A nanobody against the bacterial protein DndE

The starting design was a nanobody of 113 residues, set against a largely helical surface of DndE, a bacterial DNA sulfur modification protein.

The target sequence: MRLRATPQSRRATSGSKWSSLMLPKRLRISKGATDNLKMLKGRTGLTPNLICRMALLLSLEDGPKGGLRNVEDLGSEFNSPTLFGEFAFLFESLIRQVHGELDTRQCAAVIVSHIDDGLERLRKSRSLSDLVQHSGLLSSVE

The starting nanobody: QVQLVESGGGLVQPGRSLRLSCAASGYSFGRFAMAWYRQAPGKQRELVASITSSGITNYADSVKGRFTISRDNGKNTVYLQMNSLKPEDTAVYYCNVLLISYWGQGTQVTVSS

The two are predicted to dock like this:
Amino acid sequence: MRLRATPQSRRATSGSKWSSLMLPKRLRISKGATDNLKMLKGRTGLTPNLICRMALLLSLEDGPKGGLRNVEDLGSEFNSPTLFGEFAFLFESLIRQVHGELDTRQCAAVIVSHIDDGLERLRKSRSLSDLVQHSGLLSSVE
Amino acid sequence: QVQLVESGGGLVQPGRSLRLSCAASGYSFGRFAMAWYRQAPGKQRELVASITSSGITNYADSVKGRFTISRDNGKNTVYLQMNSLKPEDTAVYYCNVLLISYWGQGTQVTVSS
Repeated sequence: MRLRATPQSRRATSGSKWSSLMLPKRLRISKGATDNLKMLKGRTGLTPNLICRMALLLSLEDGPKGGLRNVEDLGSEFNSPTLFGEFAFLFESLIRQVHGELDTRQCAAVIVSHIDDGLERLRKSRSLSDLVQHSGLLSSVE
Repeated sequence: QVQLVESGGGLVQPGRSLRLSCAASGYSFGRFAMAWYRQAPGKQRELVASITSSGITNYADSVKGRFTISRDNGKNTVYLQMNSLKPEDTAVYYCNVLLISYWGQGTQVTVSS
């Protein structure tokens, strides 16, 4: 496995492979999650990738239960290098801490489940919307 | 209005310690994961350590065992205890809400003989 090529860009090192053995290369979220994501994008102005990362993080920090749902994968598809960007190693580490060692198929299932759970939590809460509204986060340099 | 103010940087000799602080205001601090990043001259900003609202921590391999992230939700403050400092740790250190791209001035840490 190679860890020298960063996963934040597929063009950063021509010919480099996706370096994670546990994270799936692609994943598809549920239709319900897709609907929640669209609503949150409209509410917050954040990109779908950032909202999904926040949802996954929020769900993971409450332990494994949010990752154990049996959810359909009939919604939006994501390319994992684009979805996780520079945070792929962080999420792989967090998933391993919460669920232990997983193969790629198991990891995909828990990620989709956690995203579904986290998007529901974010939809029902104003915490993310309030953070965005009370900050210059979207207008920050870079 | 969200504000994140880093402090505690300075010039220190190799092997010494520093404690960075990040005072947060203007949002529900206790509901969000927090992180320390650093950027050395000519390099990309890198994640150094993170701590979730529930207290789960994560560290870059280069600092594991030497750095400790902690938070005090009562004071809306996140800390980075940096022990056994090396010249390679020289950088501007930034705190932030994990995953978010808001960057203040940071605090300079310089490790040099």

Residues are numbered sequentially along each chain, without an antibody numbering scheme. All structures and binding outcomes here were computed, and none was tested by experiment.

The nanobody's CDR3 loop sat on a hydrophobic patch, with Leu98, Leu99 and Ile100 covering target residues that included Leu50, Met54, Leu57, Phe87 and Leu90. From CDR1, Tyr27 and Phe32 rested on the target's Leu131. CDR2 made hydrogen bonds to the target's Glu61, Ser93 and Gln97. In each round, a script mutated the best design so far, which I will call the parent sequence.

Round one changed leucine 98 to serine and leucine 99 to methionine, which made predicted binding far weaker. The leucines had covered the target's Leu57, Phe87, Leu90 and Phe91, among others, and the variant could not be placed reliably. Lost hydrophobic packing is a plausible cause, though either mutation could be responsible. The parent sequence stayed.

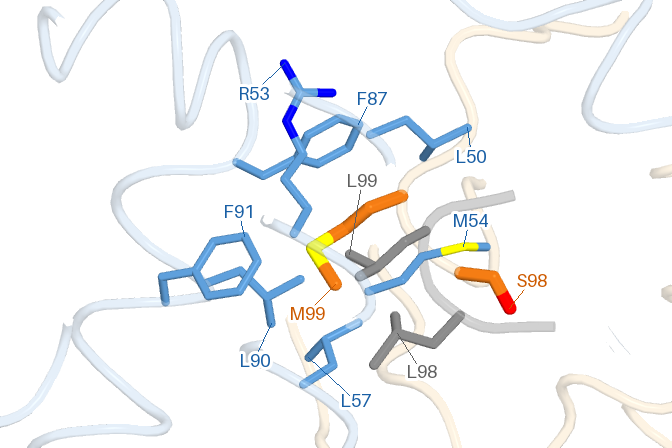
Leucine 98 to serine and leucine 99 to methionine near the target's Leu57, Phe87 and Leu90, with old side chains gray, new ones orange and target residues blue. Dashes in these pictures mark polar contacts in a single prediction; the text goes by what most predictions agree on, which may be fewer bonds.

Carrying serine 50 to alanine, the modelled complex appeared as stable as that of the parent sequence. Both side chains only grazed the target's Leu90, so this CDR2 hydroxyl seemed to contribute little. Serine was retained.

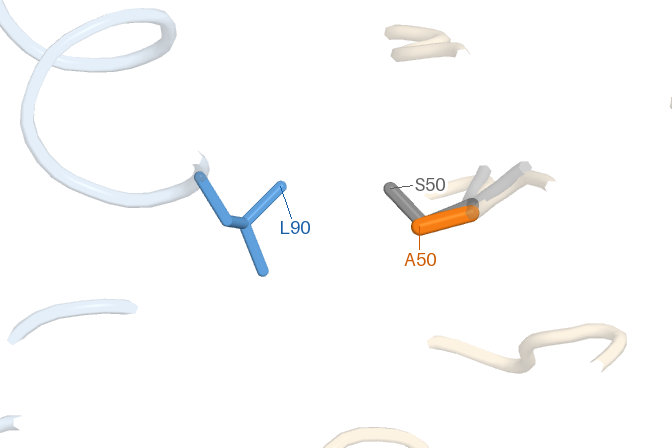
Serine 50 to alanine beside the target's Leu90.

Next came arginine 31 to glutamine with isoleucine 100 to phenylalanine, and the predicted verdict was an improved binder. Position 31 in CDR1 remained peripheral. Ile100 had lain against the target's Leu50 and Leu137, whereas the phenylalanine reached Leu50, Met54 and Leu131, and the binder's Tyr102 gained a hydrogen bond to the target's Ser135. The ring may have filled that nonpolar space better, although neither mutation was tried alone. Both entered the parent sequence.

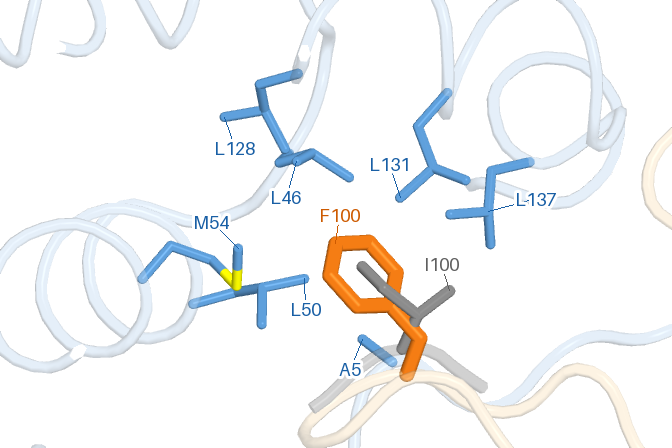
Isoleucine 100 to phenylalanine among the target's Leu50, Met54, Leu131 and Leu137.

The isoleucine 56 to threonine variant performed far worse than the parent sequence in the prediction. In CDR2, isoleucine had leaned on the target's Glu61, while threonine only brushed Gln97. The nanobody shifted, and its Tyr102 lost the bond to the target's Ser135. A smaller, more polar side chain apparently could not brace this edge, and it was dropped.

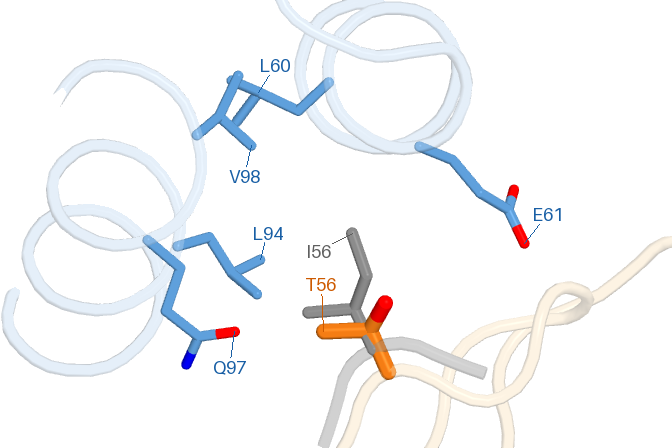
Isoleucine 56 to threonine near the target's Glu61, Leu94 and Gln97.

With alanine 33 to isoleucine and asparagine 58 to tyrosine, predicted affinity came out far behind. Ala33 in CDR1 had just reached the target's Leu57, and Asn58 in CDR2 had touched Leu90 and hydrogen-bonded to Ser93. No dependable pose emerged, so crowding by either larger side chain remained only a guess. Neither was kept.

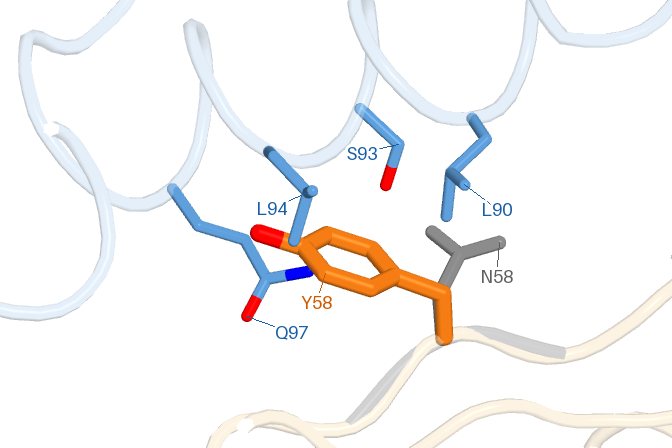
Asparagine 58 to tyrosine near the target's Leu90 and Ser93, with the variant laid onto the earlier design's pose.

If the binder acquired glycine 26 to glutamine and leucine 99 to tryptophan, the complex was expected to be much less stable. Position 26 lost its faint contact with the target's His134. Tryptophan kept the leucine's partners and added the target's Leu50 and Leu57, but the nanobody moved, and its Ile56, Leu98 and Tyr102 each gave up an interaction. The bulky ring may have gained contact at its neighbours' expense. The pair was discarded.

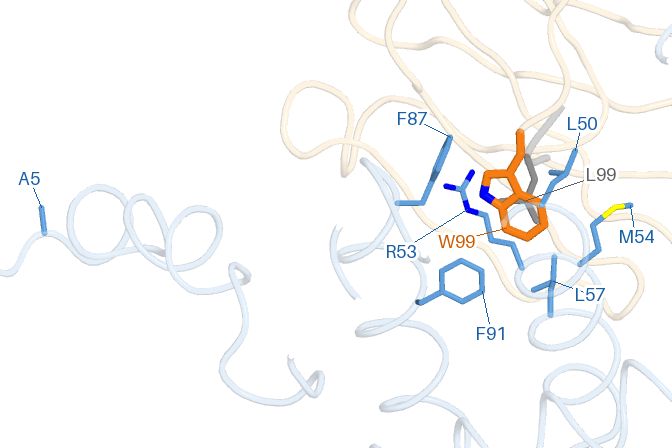
Leucine 99 to tryptophan among the target's Arg53, Met54, Phe87 and Phe91.

Changing asparagine 58 to valine made predicted binding stronger. The hydrogen bond to the target's Ser93 disappeared, but valine nestled against Phe89, Leu90, Ser93 and Leu94, and the binder's Ile56 also reached Leu94. This mostly nonpolar stretch of helix seemed to favor compact hydrophobic packing over that bond. Valine joined the parent sequence.

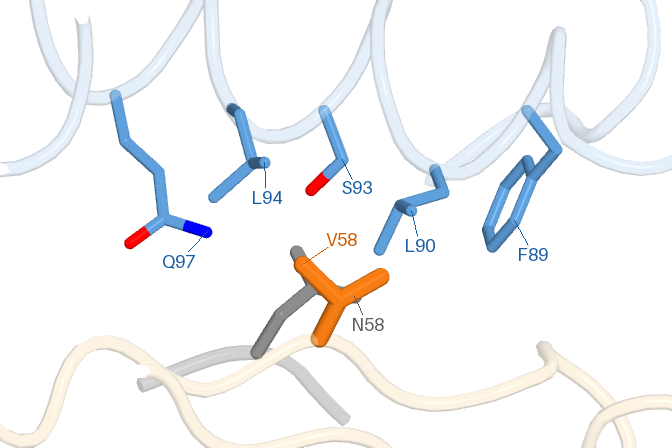
Asparagine 58 to valine against the target's Phe89, Leu90, Ser93 and Leu94.

Carrying phenylalanine 32 to leucine and serine 54 to lysine, the complex appeared about as stable as before in the model. Leucine held the target's Leu131 but let go of Met54 and Ser127. Where serine had skimmed the target's Glu61, lysine lay against it and formed a salt bridge with Asp62. The pose shifted, and a gain may have offset a loss. The parent sequence was unchanged.

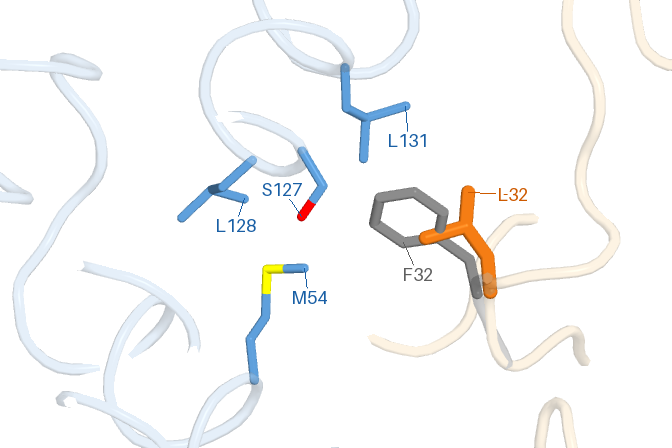
Phenylalanine 32 to leucine near the target's Met54, Ser127 and Leu131.

For leucine 98 to isoleucine with tyrosine 102 to arginine, the predicted verdict was a severely impaired binder. Isoleucine retained the target's Phe87 and Leu90 but lost Leu57. Tyrosine, at the end of CDR3, had spread across the target's Leu131, Ser135, Leu137 and Leu138, whereas arginine hardly reached Gly136 and Leu137. The nanobody shifted. A charged chain probably suited those leucines poorly, though the isoleucine may share the blame. Both were rejected.

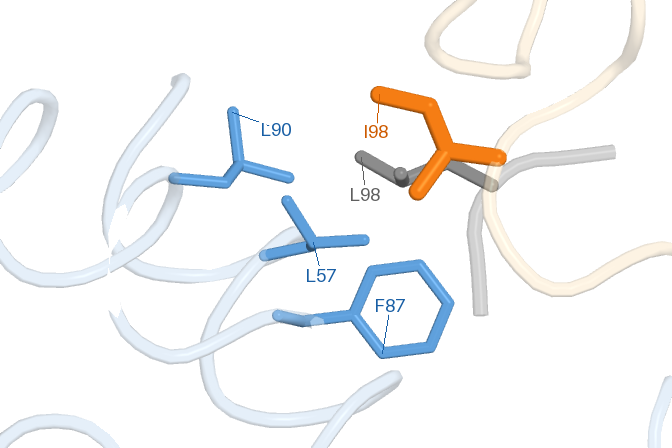
Leucine 98 to isoleucine near the target's Leu57, Phe87 and Leu90.

The variant with valine 97 to leucine and leucine 99 to serine was computed to perform far worse than the parent sequence. In a shifted pose, position 97 traded a light touch on the target's Leu131 for packing on Leu137. Serine made a backbone hydrogen bond to the target's Arg53 but abandoned Met54, Phe87 and Phe91. The new contacts presumably could not repay that loss, and the pair was set aside.

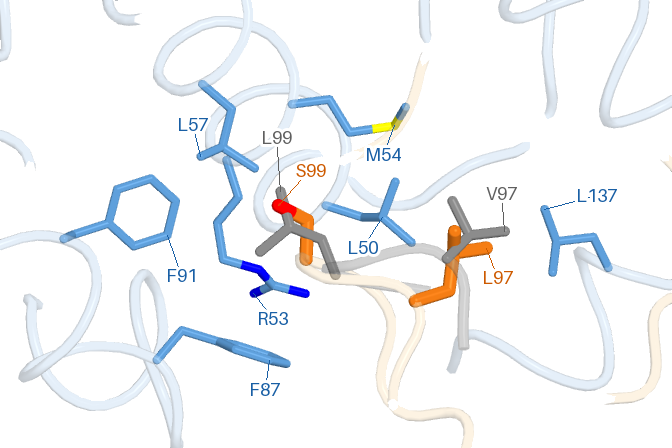
Valine 97 to leucine and leucine 99 to serine, with the target's Arg53, Phe87, Phe91 and Leu137.

With leucine 99 to histidine alone, predicted affinity came out far behind. Histidine left the target's Arg53, Met54, Phe87 and Phe91 for Leu57 and Leu90. As the nanobody moved, its Ser53 lost a backbone hydrogen bond to the target's Glu61. This single mutation suggested that the site needed leucine's shape and nonpolar character, and leucine stayed.

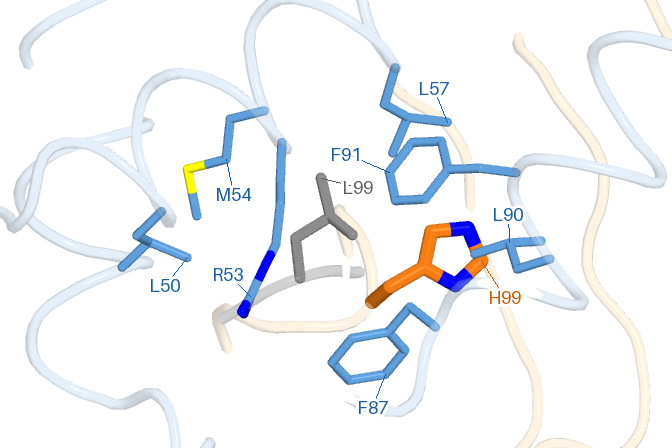
Leucine 99 to histidine among the target's Met54, Leu57, Phe87, Leu90 and Phe91.

Given threonine 52 to valine and valine 97 to isoleucine, the complex was expected to be as stable as before. Valine rested on the target's Glu61, as threonine had, and isoleucine made firmer contact with Leu131. Meanwhile the binder's Ser53 lost a hydrogen bond to Glu61, and its Tyr102 came off Leu131. These changes seemed to balance, and neither mutation was adopted.

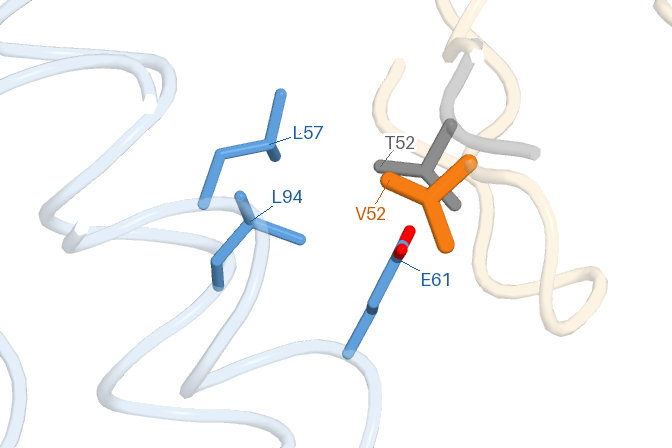
Threonine 52 to valine near the target's Leu57, Glu61 and Leu94.

Changing alanine 33 to methionine made predicted binding much weaker. Methionine pressed on the target's Leu57, which alanine had only brushed, but the pose shifted and the binder's Tyr102 lost the target's Leu131. There was probably too little room for a larger side chain, which would also fit the earlier isoleucine variant. Alanine remained.

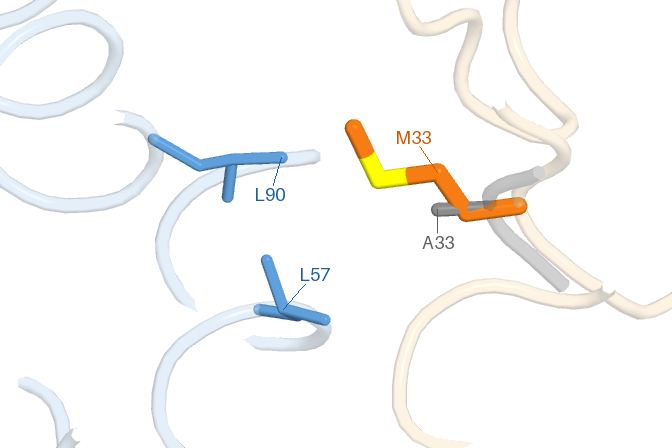
Alanine 33 to methionine beside the target's Leu57 and Leu90.

Carrying serine 54 to histidine and leucine 99 to glutamine, the modelled complex appeared far less stable. Histidine turned a marginal contact with the target's Glu61 into a hydrogen bond. Glutamine lay against the target's Leu50 and Arg53, bonding to the latter through the backbone, but lost Met54, Phe87 and Phe91. Given the earlier results at position 99, glutamine was the likelier cause. Neither went forward.

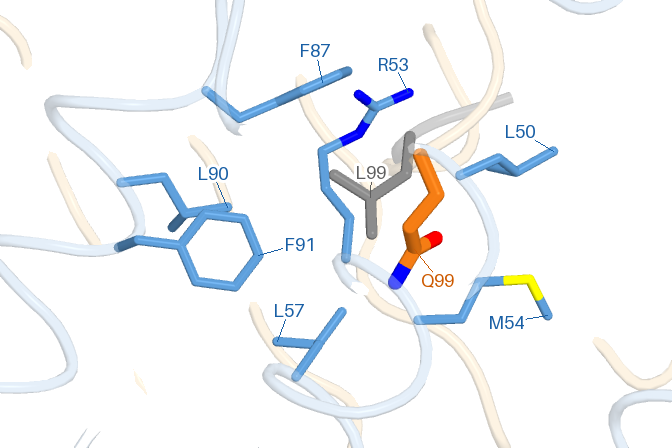
Leucine 99 to glutamine near the target's Leu50, Arg53, Met54, Phe87 and Phe91.

For glutamine 31 to asparagine with alanine 33 to isoleucine, the predicted verdict was a severely impaired binder. Glutamine had by then been hydrogen-bonding to the target's Ser127, and the shorter asparagine found no lasting partner. Isoleucine added packing on the target's Leu57 and Leu90, but the nanobody shifted, and its Phe32, Ile56 and Val58 all lost contacts. That again suggested crowding at position 33, and the parent sequence stood.

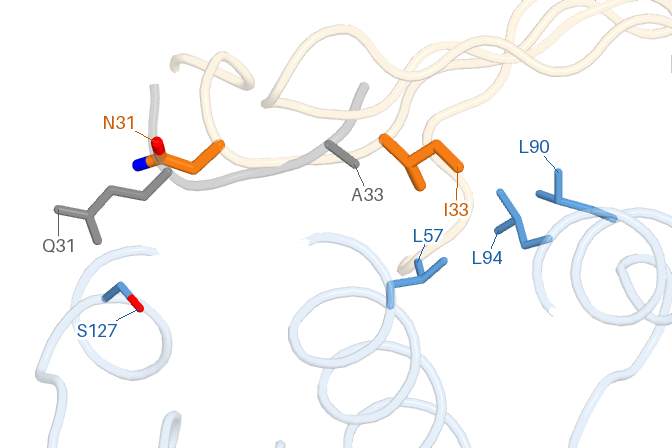
Glutamine 31 to asparagine and alanine 33 to isoleucine, with the target's Leu57, Leu90 and Ser127.

The variant with serine 54 to lysine and serine 101 to aspartate performed better than the parent sequence in the prediction. Replacing serine's slight contact, lysine made a backbone hydrogen bond to the target's Glu61 and a salt bridge with Asp62. Position 101 in CDR3 had no persistent target contact before or after. Charge pairing is the visible explanation, and would fit the earlier tie if leucine at position 32 had carried a cost, but lysine was never tried alone. Both mutations entered the parent sequence.

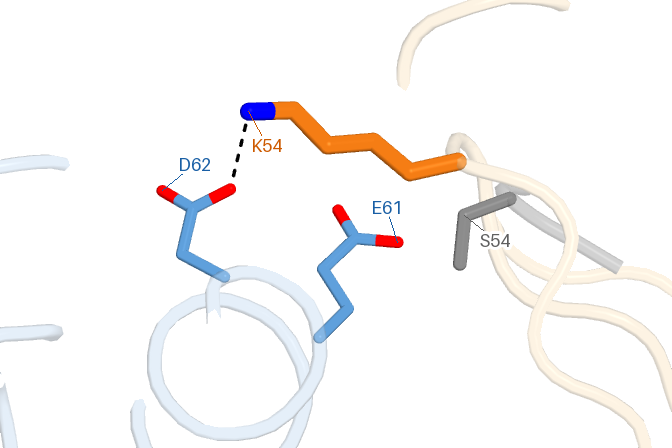
Serine 54 to lysine beside the target's Glu61 and Asp62.

With phenylalanine 32 to lysine, predicted affinity came out behind. The ring had contacted the target's Met54, Ser127, Leu128 and Leu131, while lysine lay against His134 instead. The pose shifted, and the binder's Tyr27, Gln31 and Phe100 also lost contacts. A charged side chain seemed unable to cover this largely nonpolar site, so phenylalanine stayed.

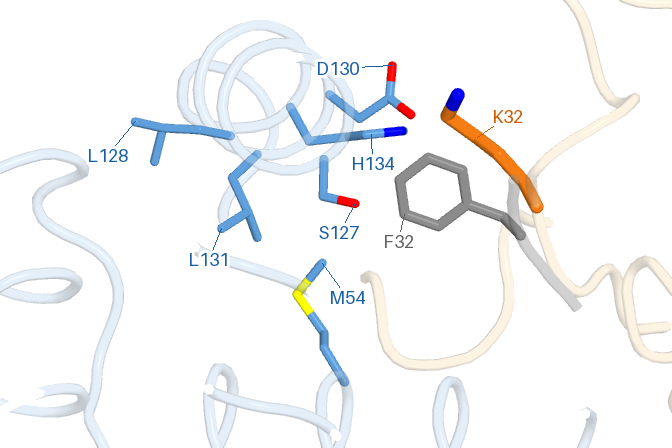
Phenylalanine 32 to lysine near the target's Met54, Leu128, Leu131 and His134.

If the binder acquired glycine 26 to arginine and tyrosine 102 to lysine, the complex was expected to be far less stable. Arginine lost glycine's faint contact with the target's His134. Tyrosine had hydrogen-bonded to the target's Ser135 and the backbone of Leu131 while packing there, and lysine kept only Leu137 as the pose shifted. Losing the tyrosine probably mattered, though the glycine's role could not be separated. Both mutations were dropped.

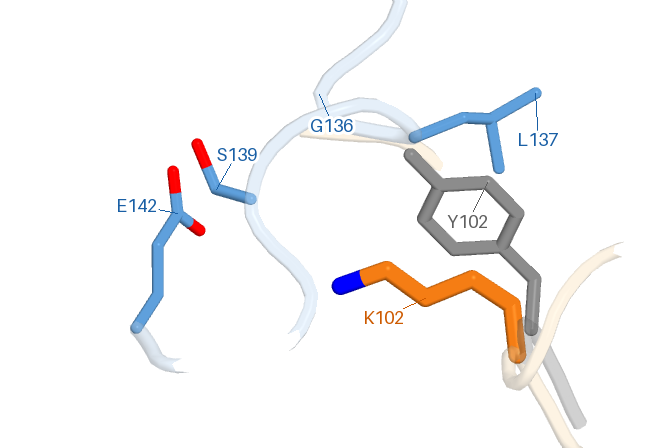
Tyrosine 102 to lysine near the target's Gly136 and Leu137, with the old binder laid onto the new pose.

The best design overall combined arginine 31 to glutamine, serine 54 to lysine, asparagine 58 to valine, isoleucine 100 to phenylalanine and serine 101 to aspartate. It was predicted to bind far better than the starting design, with a confidently modelled interface.

Its sequence: QVQLVESGGGLVQPGRSLRLSCAASGYSFGQFAMAWYRQAPGKQRELVASITSKGITVYADSVKGRFTISRDNGKNTVYLQMNSLKPEDTAVYYCNVLLFDYWGQGTQVTVSS

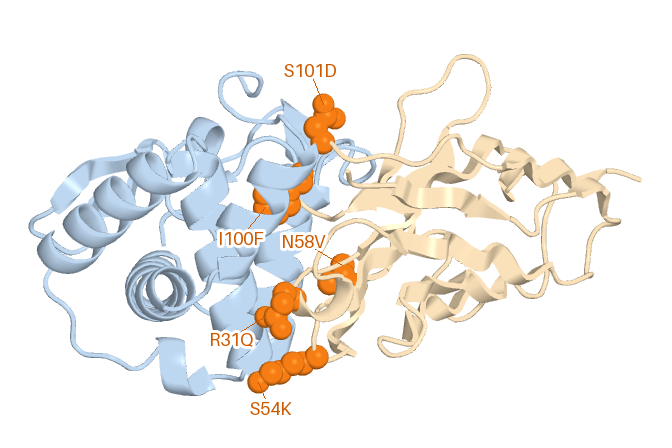
The whole final complex, with the target pale blue, the binder pale orange and the side chains that differ from the start as orange spheres.

So what did this target want? The predictions favored a hydrophobic centre, with the binder's Leu99 against the target's Met54, Phe87 and Phe91, and Leu98 alongside on Phe87 and Leu90. Around the target's Leu131 they favored aromatic rings at binder positions 32, 100 and 102, with the tyrosine at 102 also supplying hydrogen bonds. In CDR2 they favored branched nonpolar residues, Ile56 and Val58, against the target's Leu94, and probably a lysine at position 54 facing the acidic Glu61 and Asp62.

The predictions argued against replacing the binder's Leu99, enlarging Ala33, putting threonine at position 56 or putting a positive charge at 32 or 102, although some of that evidence came from paired mutations. Extra contact at one position was no guarantee of a better predicted interface, particularly when the nanobody shifted and gave up contacts elsewhere.